Reading an antibody interface on a four-helix bundle, swap by swap

The target is a bacterial four-helix bundle protein, and the chain shown may be only one domain of it. The binder is an antibody Fv, a heavy and a light variable domain.

Target sequence: MAGTIPERDWKIMKMASQNLLETFYKRINQQAIAILKEDTSSEHEKYLKLSQLMQNSNRMIGECFDDWRRSKLIVRLLALQHHGLLSPDLVDQLTEETQKTLKAFEEIRKEA

Starting binder, heavy chain then light chain: VH: QVQLQQSGPELEKPGASVKISCKASGYDFLVDFNNWVKQSHGKSLEWIGLIFFYYGLSSYNQKFRGKATLTVDKSSSTAYMDLLSLTSEDSAVYFCARRHIMHLTELYWGSGTPVTVSS VL: DIELTQSPAIMSASPGEKVTMTCSASSSVKDIHWYQQKSGTSPKRWIYDTSKLDSGVPGRFSGSGSGNSYSLTISSVEAEDDATYYCQQQGSIRMTFGSGTKVEIK

Co-folded model of the target and the binder:
């Protein structure tokens, strides 16, 4: 089965998933507060920015957290990496083969 | 069972463009790299580049920047390579090759698409 | 970019002979992989990680080497070994193929 992540990595990520989601929500809530505190923006501009933030946040939730299954976890890891949600400490716990795959994608992204 | 089916032979004139295809079946195409490799008559294999289906991210051999463009159609599980401004030097067999996302050294090869450029 | 030079370009051998071909890298690499290509077909991975035989590869094949210098050996060639053999290396994503060694069985 191509693209299947090692069971050890699955278990590690499953255990980490709730904390990752909380970290994401905290980041979004902090951005929302910053928007609401802008001194130079009208109330209409703040509303539009907040609406856009929520729309973007929902899309990111879908990319990173929806439908976790073993056959697709590598794609979720790549999305988490793209959005800066994979800490070095978490990555260090994963198998070497998964770490190599994540590094390969960083190289591709630098060239894009 | 993994199967890579490539489009048929192409005969073109210098200056034209061609688009060749590689359709995958037998597993989830979206989680793999799709590579392209050129084999000229009497020459070795040259890696052109790759594309990752899920994000449409590509990486090219510098020799093929501006010559080759890699794209994907997720709905049809098909990868494409466009070759631009054809010359006789572009006459070759072009292979698509699937690189396993978790085993970066494994390649599953298509049958090849011959492209002939003649005046 | 790493260049791979194979030697010889062409060799002839009679059934039962031992043949050895080489792959020289322009700078040190971790592993070399070998592909077999028969006329009119796509390349097939034959040896990976320098010395590991792929599934279905006969035991008469072996690979060795390190650093800049690698080799593929056929201990006793057979008619079905008539093919071109390419060495290959890759970093994370980019790959390079050698020029090839064509083995002709007489």
């Amino acid at each position: 089965m191509a693209g299947t992540i090692p069971e050890r990595d699955w278990k590690i990520m499953k255990m980490a998933s709730q904390n990752l989601l909380e970290t994401f929500y905290k980041r979004i809530n902090q951005q929302a507060i910053a928007i609401l505190k802008e001194d130079t923006s009208s109330e209409h501009e703040k509303y539009l920015k907040l609406s856009q933030l929520m729309q973007n946040s929902n899309r990111m939730i879908g990319e990173c957290f929806d439908d976790w299954r073993r056959s697709k976890l590598i794609v979720r890891l790549l999305a988490l990496q793209h959005h800066g949600l994979l800490s070095p400490d978490l990555v260090d716990q994963l198998t070497e083969e998964t770490q190599k795959t994540l590094k390969a994608f960083e190289e591709i992204r630098k060239e894009a | 069972q993994v199967q890579l089916q490539q489009s048929g032979p192409e005969l073109e004139k210098p200056g034209a463009s061609v688009k060749i295809s590689c359709k995958a079946s037998g597993y989830d195409f979206l989680v793999d790299f799709n590579n392209w490799v050129k084999q000229s008559h009497g020459k070795s294999l040259e890696w052109i580049g790759l594309i990752f289906f899920y994000y449409g991210l590509s990486s090219y051999n510098q020799k093929f920047r501006g010559k080759a463009t890699l794209t994907v159609d997720k709905s049809s599980s098909t990868a494409y390579m466009d070759l631009l401004s054809l010359t006789s030097e572009d006459s070759a067999v072009y292979f698509c090759a699937r690189r396993h996302i978790m085993h970066l050294t494994e390649l599953y090869w298509g049958s090849g698409t011959p492209v002939t450029v003649s005046s | 970019d790493i260049e791979l030079t194979q030697s010889p370009a062409i060799m002839s051998a009679s059934p039962g002979e031992k043949v050895t071909m080489t792959c020289s890298a322009s700078s040190s690499v971790k592993d070399i992989h070998w592909y077999q290509q028969k006329s009119g077909t796509s390349p097939k991975r034959w040896i990976y990680d320098t010395s590991k035989l792929d599934s279905g590869v006969p035991g008469r094949f072996s690979g060795s080497g390190s650093g800049n210098s690698y080799s593929l050996t056929i201990s006793s060639v057979e008619a079905e070994d008539d093919a071109t053999y390419y060495c290959q290396q890759q970093g994370s994503i980019r790959m390079t193929f050698g020029s090839g060694t064509k083995v002709e069985i007489k």

Every structure and every outcome here is a model's prediction; nothing has been measured. Numbering runs sequentially along each chain. Binder residues carry the prefix H: or L:, and residues without a prefix belong to the target.

The site is mostly helical and mostly greasy. Val75, Leu78, Thr101, Phe105 and Ile108 form its middle, the loop around Gly3 lies at one edge, and acidic Glu107 and Glu111 lie at another. In the starting model the heavy chain covers the nonpolar middle. H:Asp28 forms a salt bridge with Lys72, L:Ser92 hydrogen bonds to Glu107, and L:Arg94 forms a salt bridge with Glu111. Each round below alters the template, meaning the best design so far.

1. Problem: The swap is H:Y54M, in the second heavy loop. H:Tyr54 rests against Val75. What does a flexible, nonaromatic side chain do here? Solution: The swap is predicted to bind more tightly, and H:Met54 enters the template. Methionine touches Val75, Leu78 and Ala79, and H:Val31 also gains Leu78. The likely reason is that an unbranched, nonpolar chain suits this aliphatic patch better than a ring with a hydroxyl.

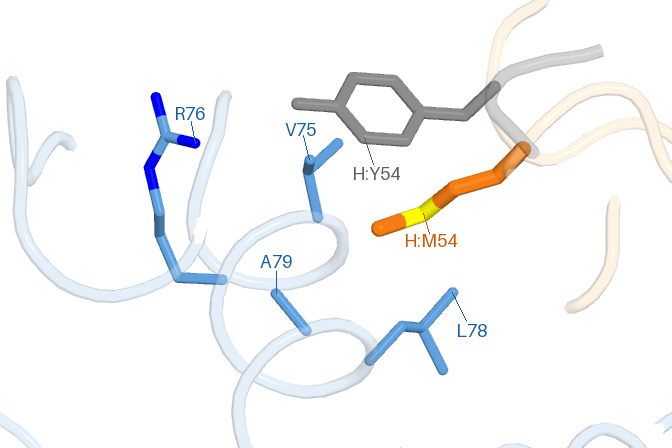
H:Y54M, with the old side chain in gray, the new one in orange, and target residues Val75, Arg76, Leu78 and Ala79 in blue. Here and below, any dashes link polar atoms that lie close in one sampled model; the text counts only contacts that most of the models share.

2. Problem: The swap is H:L57K. H:Leu57 touches Ile108, Arg109 and Ala112. Can a long, positively charged chain take its place? Solution: It is computed to be highly unfavorable, so the template keeps leucine. H:Lys57 still meets Ile108 and Ala112 but loses Arg109, and H:Ser59 loses its contact with Glu111. Probably a positive charge is poorly placed among nonpolar side chains and close to an arginine.

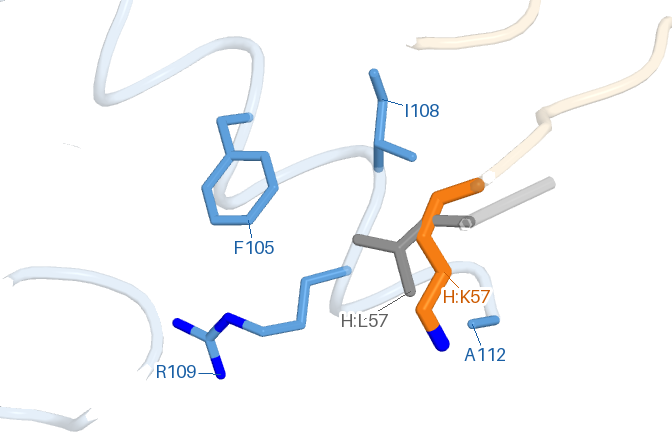
H:L57K beside target residues Phe105, Ile108, Arg109 and Ala112.

3. Problem: Three swaps arrive together, H:F52L/S58A/M102Q. H:Phe52 touches Leu78 and Phe105, H:Ser58 only grazes Ile108, Glu111 and Ala112, and H:Met102 reaches Gly3, Ile5, Ile74, Glu97 and Thr101. Solution: The trio is expected to enhance affinity, and all three swaps join the template. Yet direct contact shrinks: H:Leu52 keeps only Phe105, H:Gln102 keeps Ile74 and Thr101, and H:Ala58 grazes the same residues as before. Elsewhere H:Val31 regains Val75 and H:Leu57 gains Phe105. The contacts do not clearly explain the gain, and nothing here shows which swap earns it.

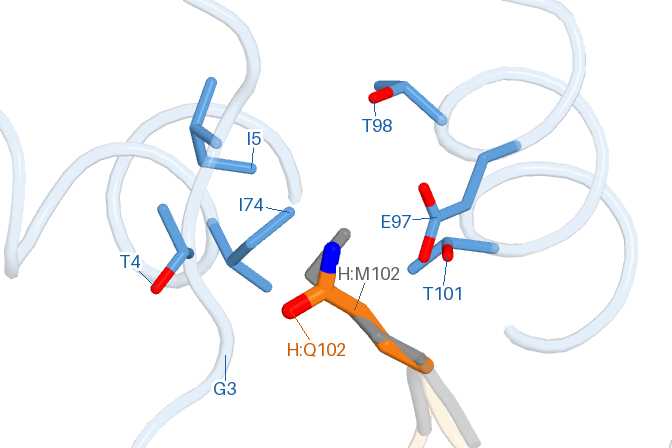
H:M102Q beside target residues Gly3, Thr4, Ile5, Ile74, Glu97, Thr98 and Thr101.

4. Problem: The swap is H:V31Y, in the first heavy loop. H:Val31 touches Ile74, Val75 and Leu78. Does a large aromatic ring improve on a small aliphatic side chain? Solution: By the score it is far inferior, and valine stays. H:Tyr31 touches Val75 and Leu78 but not Ile74, while H:Met54 loses Val75, Leu78 and Ala79. The bulkier ring probably crowds a patch that the two smaller side chains share.

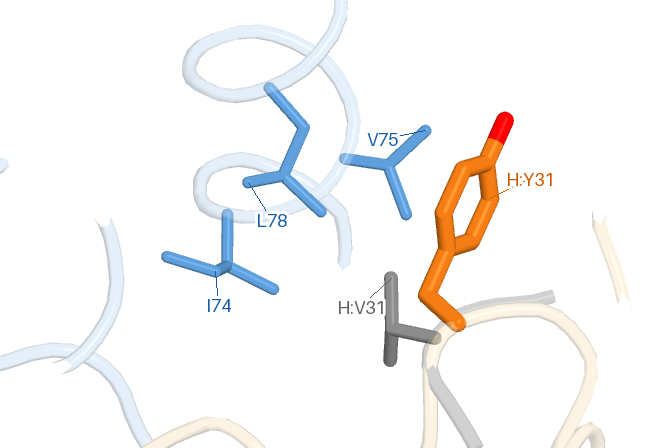
H:V31Y beside target residues Ile74, Val75 and Leu78.

5. Problem: H:V31Y returns with a partner, as H:V31Y/F33L. H:Val31 has the contacts just described, and H:Phe33 touches Ile108. Does a smaller neighbor make room for the ring? Solution: The pair is predicted to bind more weakly, and the template is unchanged. H:Tyr31 now touches Gly3, Ile74 and Val75, and H:Leu33 keeps Ile108. The salt bridge from H:Asp28 to Lys72 disappears, as does the contact between H:Ser59 and Glu111. Given the previous round, tyrosine is a likely contributor, but the pair alone cannot prove it.

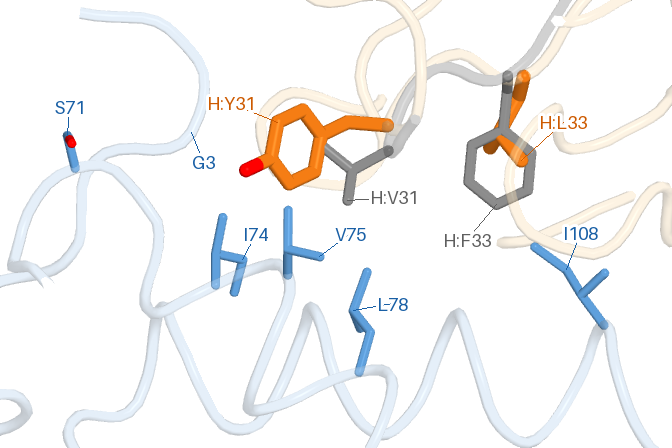
H:V31Y/F33L beside target residues Gly3, Ser71, Ile74, Val75, Leu78 and Ile108.

6. Problem: One heavy swap, H:Y27T, joins two light ones, L:S92R/I93V. H:Tyr27 grazes Met1, L:Ser92 touches Ala104, and L:Ile93 touches Ala104, Glu107 and Ile108. Solution: The set is computed to be neither favorable nor unfavorable, and it is not carried forward. H:Thr27 has no lasting contact, and L:Val93 keeps all three of its predecessor's. L:Arg92 forms a salt bridge with Glu107 but also lies close to Lys103. That attraction and repulsion may roughly cancel.

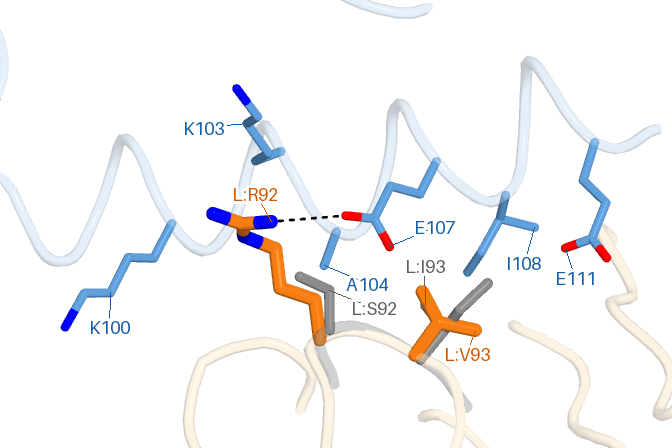
L:S92R/I93V beside target residues Lys100, Lys103, Ala104, Glu107, Ile108 and Glu111.

7. Problem: The swap is L:D31S, in the first light loop, where L:Asp31 has no lasting contact with the target. Does losing its negative charge matter? Solution: Predicted affinity stays about level, and the template keeps aspartate. L:Ser31 has no lasting contact either. In the third heavy loop, H:His100 and H:Gln102 gain Gly3, and the H:Gln102 side chain hydrogen bonds to the backbone of Thr4, with no visible benefit. A position this far from the target probably has little direct influence.

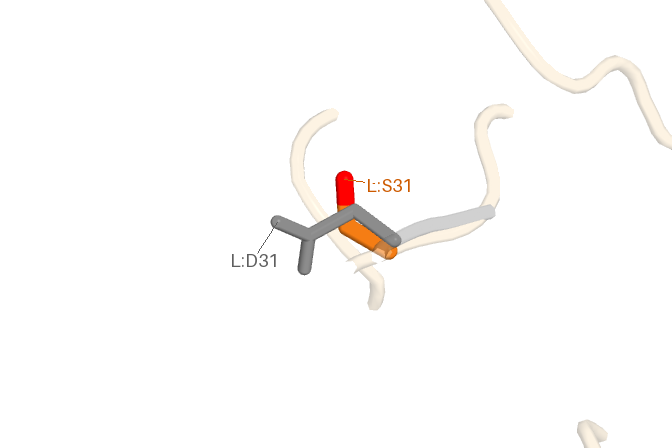
L:D31S, with no target residue close enough to be drawn.

8. Problem: The round pairs H:D28E/L52Q. H:Asp28 holds a salt bridge with Lys72, and H:Leu52 touches Phe105. One swap keeps the charge on a longer chain; the other makes a nonpolar residue polar. Solution: Together they are expected to reduce affinity greatly, and neither is kept. H:Glu28 loses the salt bridge and has no lasting contact. H:Gln52 touches Phe105 and Ile108, where a polar amide is probably a poor match for nonpolar surroundings. The two effects cannot be separated.

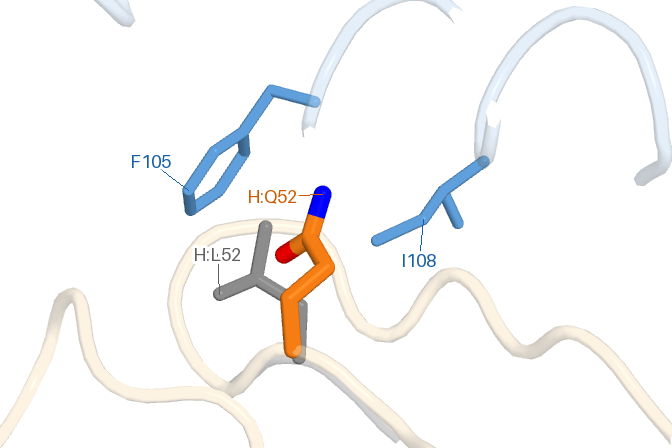
H:L52Q beside target residues Phe105 and Ile108.

9. Problem: Three swaps combine, H:F33L/Q102S and L:S92V. H:Phe33 touches Ile108, H:Gln102 touches Ile74 and Thr101, and L:Ser92 touches Ala104. Solution: The trio is inferior by the score, and the template stands. The whole binder shifts on the target. H:Leu33 now meets Phe105, L:Val92 reaches Thr101, Ala104 and Phe105, and H:Ser102 merely grazes Gly3, Ser71 and Ile74. The salt bridge to Lys72 is gone, and H:Val31 loses Ile74 and Leu78. Serine is probably too short to replace glutamine's reach, though no swap can be blamed alone.

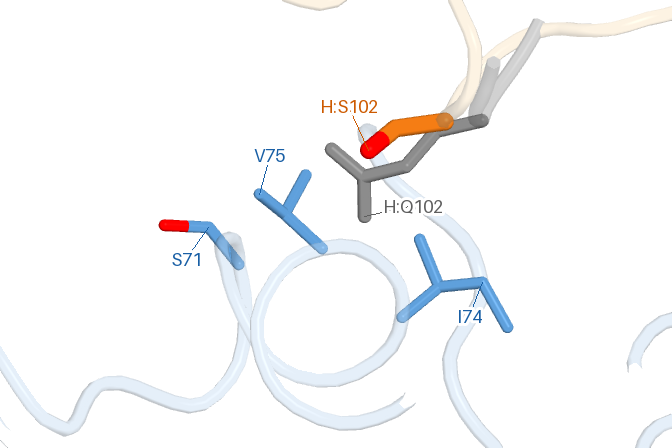
H:Q102S, with the old binder laid onto the new pose, beside target residues Ser71, Ile74 and Val75.

10. Problem: The round joins H:V31Y to L:S92V. H:Val31 touches Ile74, Val75 and Leu78, and L:Ser92 touches Ala104. Solution: The computed affinity barely moves, so the template is unchanged. The binder shifts again. H:Tyr31 touches Val75 and Leu78, while L:Val92 reaches Thr101, Ala104 and Phe105. The salt bridge to Lys72 is lost, yet H:Phe33 gains Phe105 and H:Met54 gains Glu63. New nonpolar contacts may offset what the tyrosine costs.

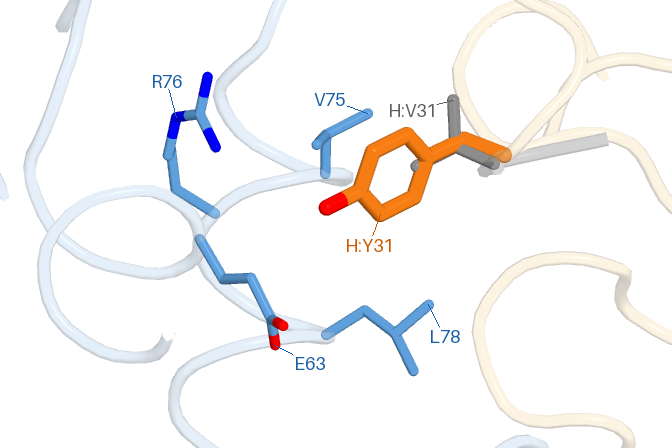
H:V31Y, with the old binder laid onto the new pose, beside target residues Glu63, Val75, Arg76 and Leu78.

11. Problem: The swap is H:L50M, one nonpolar side chain for another. H:Leu50 only grazes Ile108. Can so mild a change matter? Solution: It is predicted to bind far more weakly, and leucine stays. H:Met50 grazes Ile108 just as leucine does. Farther away, H:Val31 loses Ile74, H:Ser59 loses Glu111, and H:Gln102 loses Thr101. These losses agree with the direction of the result, but the contacts do not explain why so small a swap triggers them.

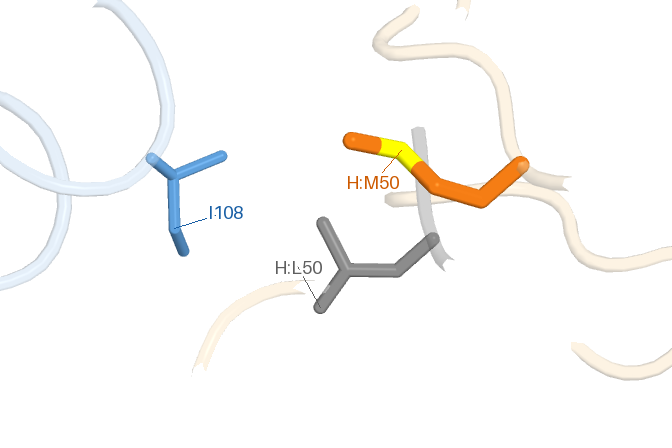
H:L50M beside target residue Ile108.

12. Problem: The swap is H:Q102M, which restores the starting residue at this one position. H:Gln102 touches Ile74 and Thr101. Solution: No real difference is predicted, and glutamine remains in the template. H:Met102 keeps both contacts and adds Ile5, while H:His100 gains Gly3. The two side chains are similar in length, so reach may matter more here than polarity. The result also hints that glutamine is not the main source of the gain in round 3.

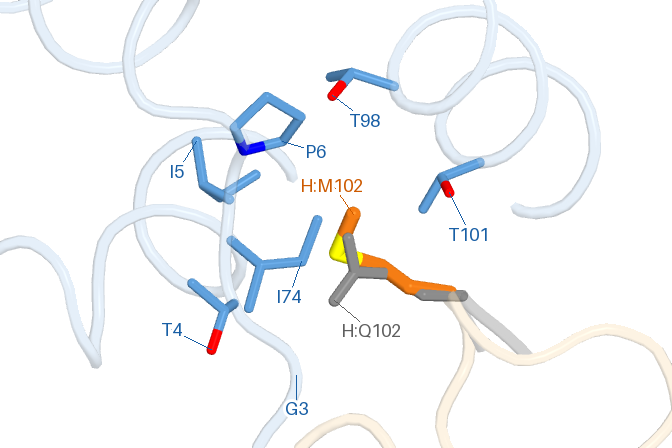
H:Q102M beside target residues Gly3, Thr4, Ile5, Pro6, Ile74, Thr98 and Thr101.

13. Problem: The round pairs H:F33L/R99S. H:Phe33 touches Ile108, and H:Arg99 has no lasting contact with the target. Solution: The pair is computed to be favorable, and both swaps enter the template. H:Leu33 keeps Ile108, and H:Ser99 remains out of contact. H:His100 gains Met1 and Gly3, and the H:Gln102 side chain hydrogen bonds to the backbone of Thr4. The salt bridge to Lys72 is lost, so it is not essential. Removing arginine's bulk and charge may help the adjoining loop settle, but the pair is not separated.

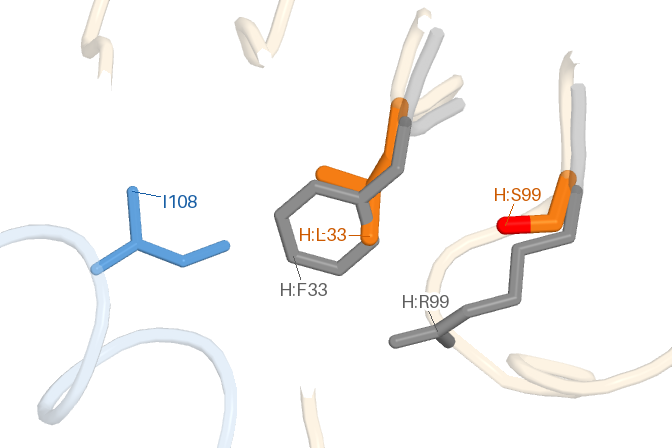
H:F33L/R99S beside target residue Ile108.

14. Problem: H:V31Y and L:S92V are tried together again, now on the new template. H:Val31 touches Val75 and Leu78, and L:Ser92 hydrogen bonds to Glu107. Solution: This time the pair is expected to reduce affinity, and it is dropped. The binder shifts, H:Tyr31 keeps only Val75, and H:Met54 loses Leu78. L:Val92 touches Lys100, Thr101 and Ala104, but its side chain cannot hydrogen bond to Glu107, a likely part of the cost. A new salt bridge from H:Arg65 to Glu111 does not rescue the pair.

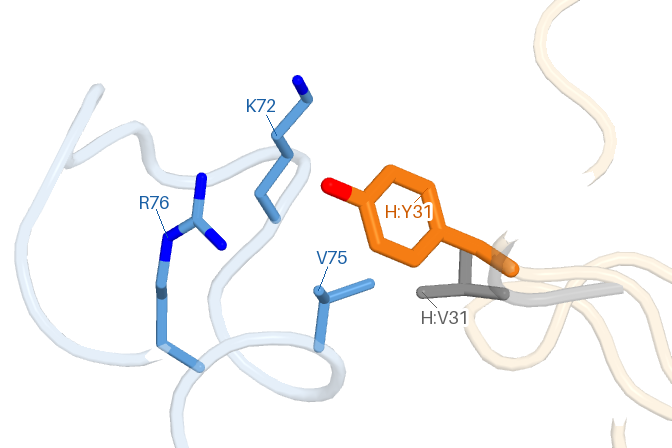
H:V31Y, with the old binder laid onto the new pose, beside target residues Lys72, Val75 and Arg76.

15. Problem: H:V31Y now comes with L:D31S. H:Val31 touches Val75 and Leu78; L:Asp31 has no lasting contact. Solution: The pair is far inferior by the score, and the template holds. H:Tyr31 keeps only Val75, and L:Ser31 touches nothing steadily. H:Tyr55 loses both its hydrogen bond and its contact with Glu63, and H:Leu57 loses Phe105. Since L:D31S alone is neutral in round 7, the oversized ring is the likelier cause, allowing for the changed template.

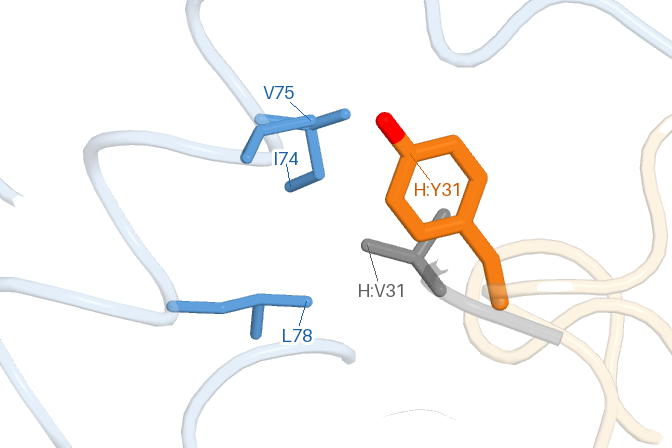
H:V31Y beside target residues Ile74, Val75 and Leu78.

16. Problem: H:V31Y is paired with L:D49V. H:Val31 again touches Val75 and Leu78, and L:Asp49 has no lasting contact. Solution: The pair is predicted to bind much more weakly and is not kept. H:Tyr31 touches Gly3, Ile74 and Val75 but gives up Leu78. H:His100 loses Met1 and Gly3, and H:Tyr55 loses contact with Glu63. L:Val49 has no lasting contact, so the ring's size again looks the likelier problem, though L:D49V is never tested alone.

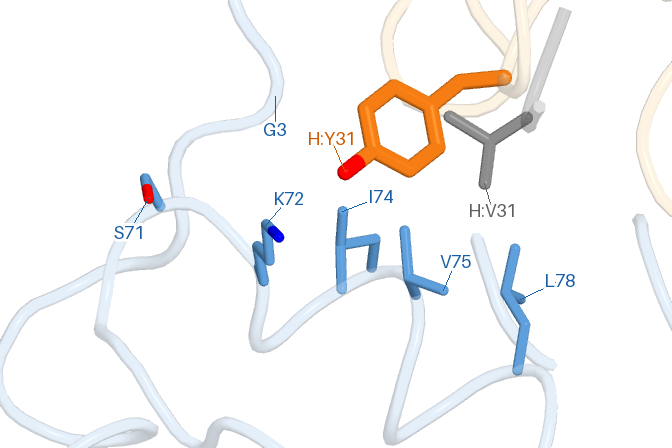
H:V31Y beside target residues Gly3, Ser71, Lys72, Ile74, Val75 and Leu78.

The best design is the template set in round 13. It carries H:F33L/F52L/Y54M/S58A/R99S/M102Q and is predicted to bind far more tightly than the starting binder.

Final binder, heavy chain then light chain: VH: QVQLQQSGPELEKPGASVKISCKASGYDFLVDLNNWVKQSHGKSLEWIGLILFMYGLASYNQKFRGKATLTVDKSSSTAYMDLLSLTSEDSAVYFCARSHIQHLTELYWGSGTPVTVSS VL: DIELTQSPAIMSASPGEKVTMTCSASSSVKDIHWYQQKSGTSPKRWIYDTSKLDSGVPGRFSGSGSGNSYSLTISSVEAEDDATYYCQQQGSIRMTFGSGTKVEIK

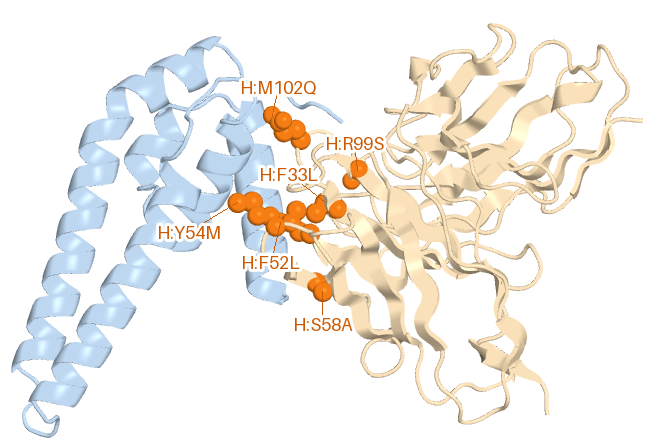
The whole final complex, with the target in pale blue, the binder in pale orange, and the side chains that differ from the start as orange spheres.

What does this target want from a binder? The predictions favor a closely fitted, nonpolar heavy-chain surface with polar contacts around it. H:Met54 suits the patch of Val75, Leu78 and Ala79, the clearest single gain. H:Val31 should stay small and aliphatic: tyrosine there does worse in every round but one, and that one is merely neutral. H:Leu57 should stay nonpolar, since lysine is heavily penalized. H:Leu50 should stay leucine, although the contacts do not say why.

Other lessons are less certain. H:Leu52 meets Phe105 and appears in a winning trio, while glutamine appears in a losing pair, so a nonpolar residue looks safer. H:Leu33 appears in both winning and losing sets and cannot be judged alone. At H:102, glutamine and methionine score alike, and serine appears only in a losing trio.

Around the edge, H:Tyr55 hydrogen bonds to Glu63, H:Ser59 to Glu111 and L:Ser92 to Glu107, while L:Arg94 forms a salt bridge with Glu111. The side chains of H:His100 and H:Gln102 hydrogen bond to the backbones of Gly3 and Thr4. These contacts are worth keeping, though most are not tested directly. The predictions advise against a bulky ring at H:31 or a positive charge at H:57, and they suggest that a salt bridge to Lys72 is dispensable.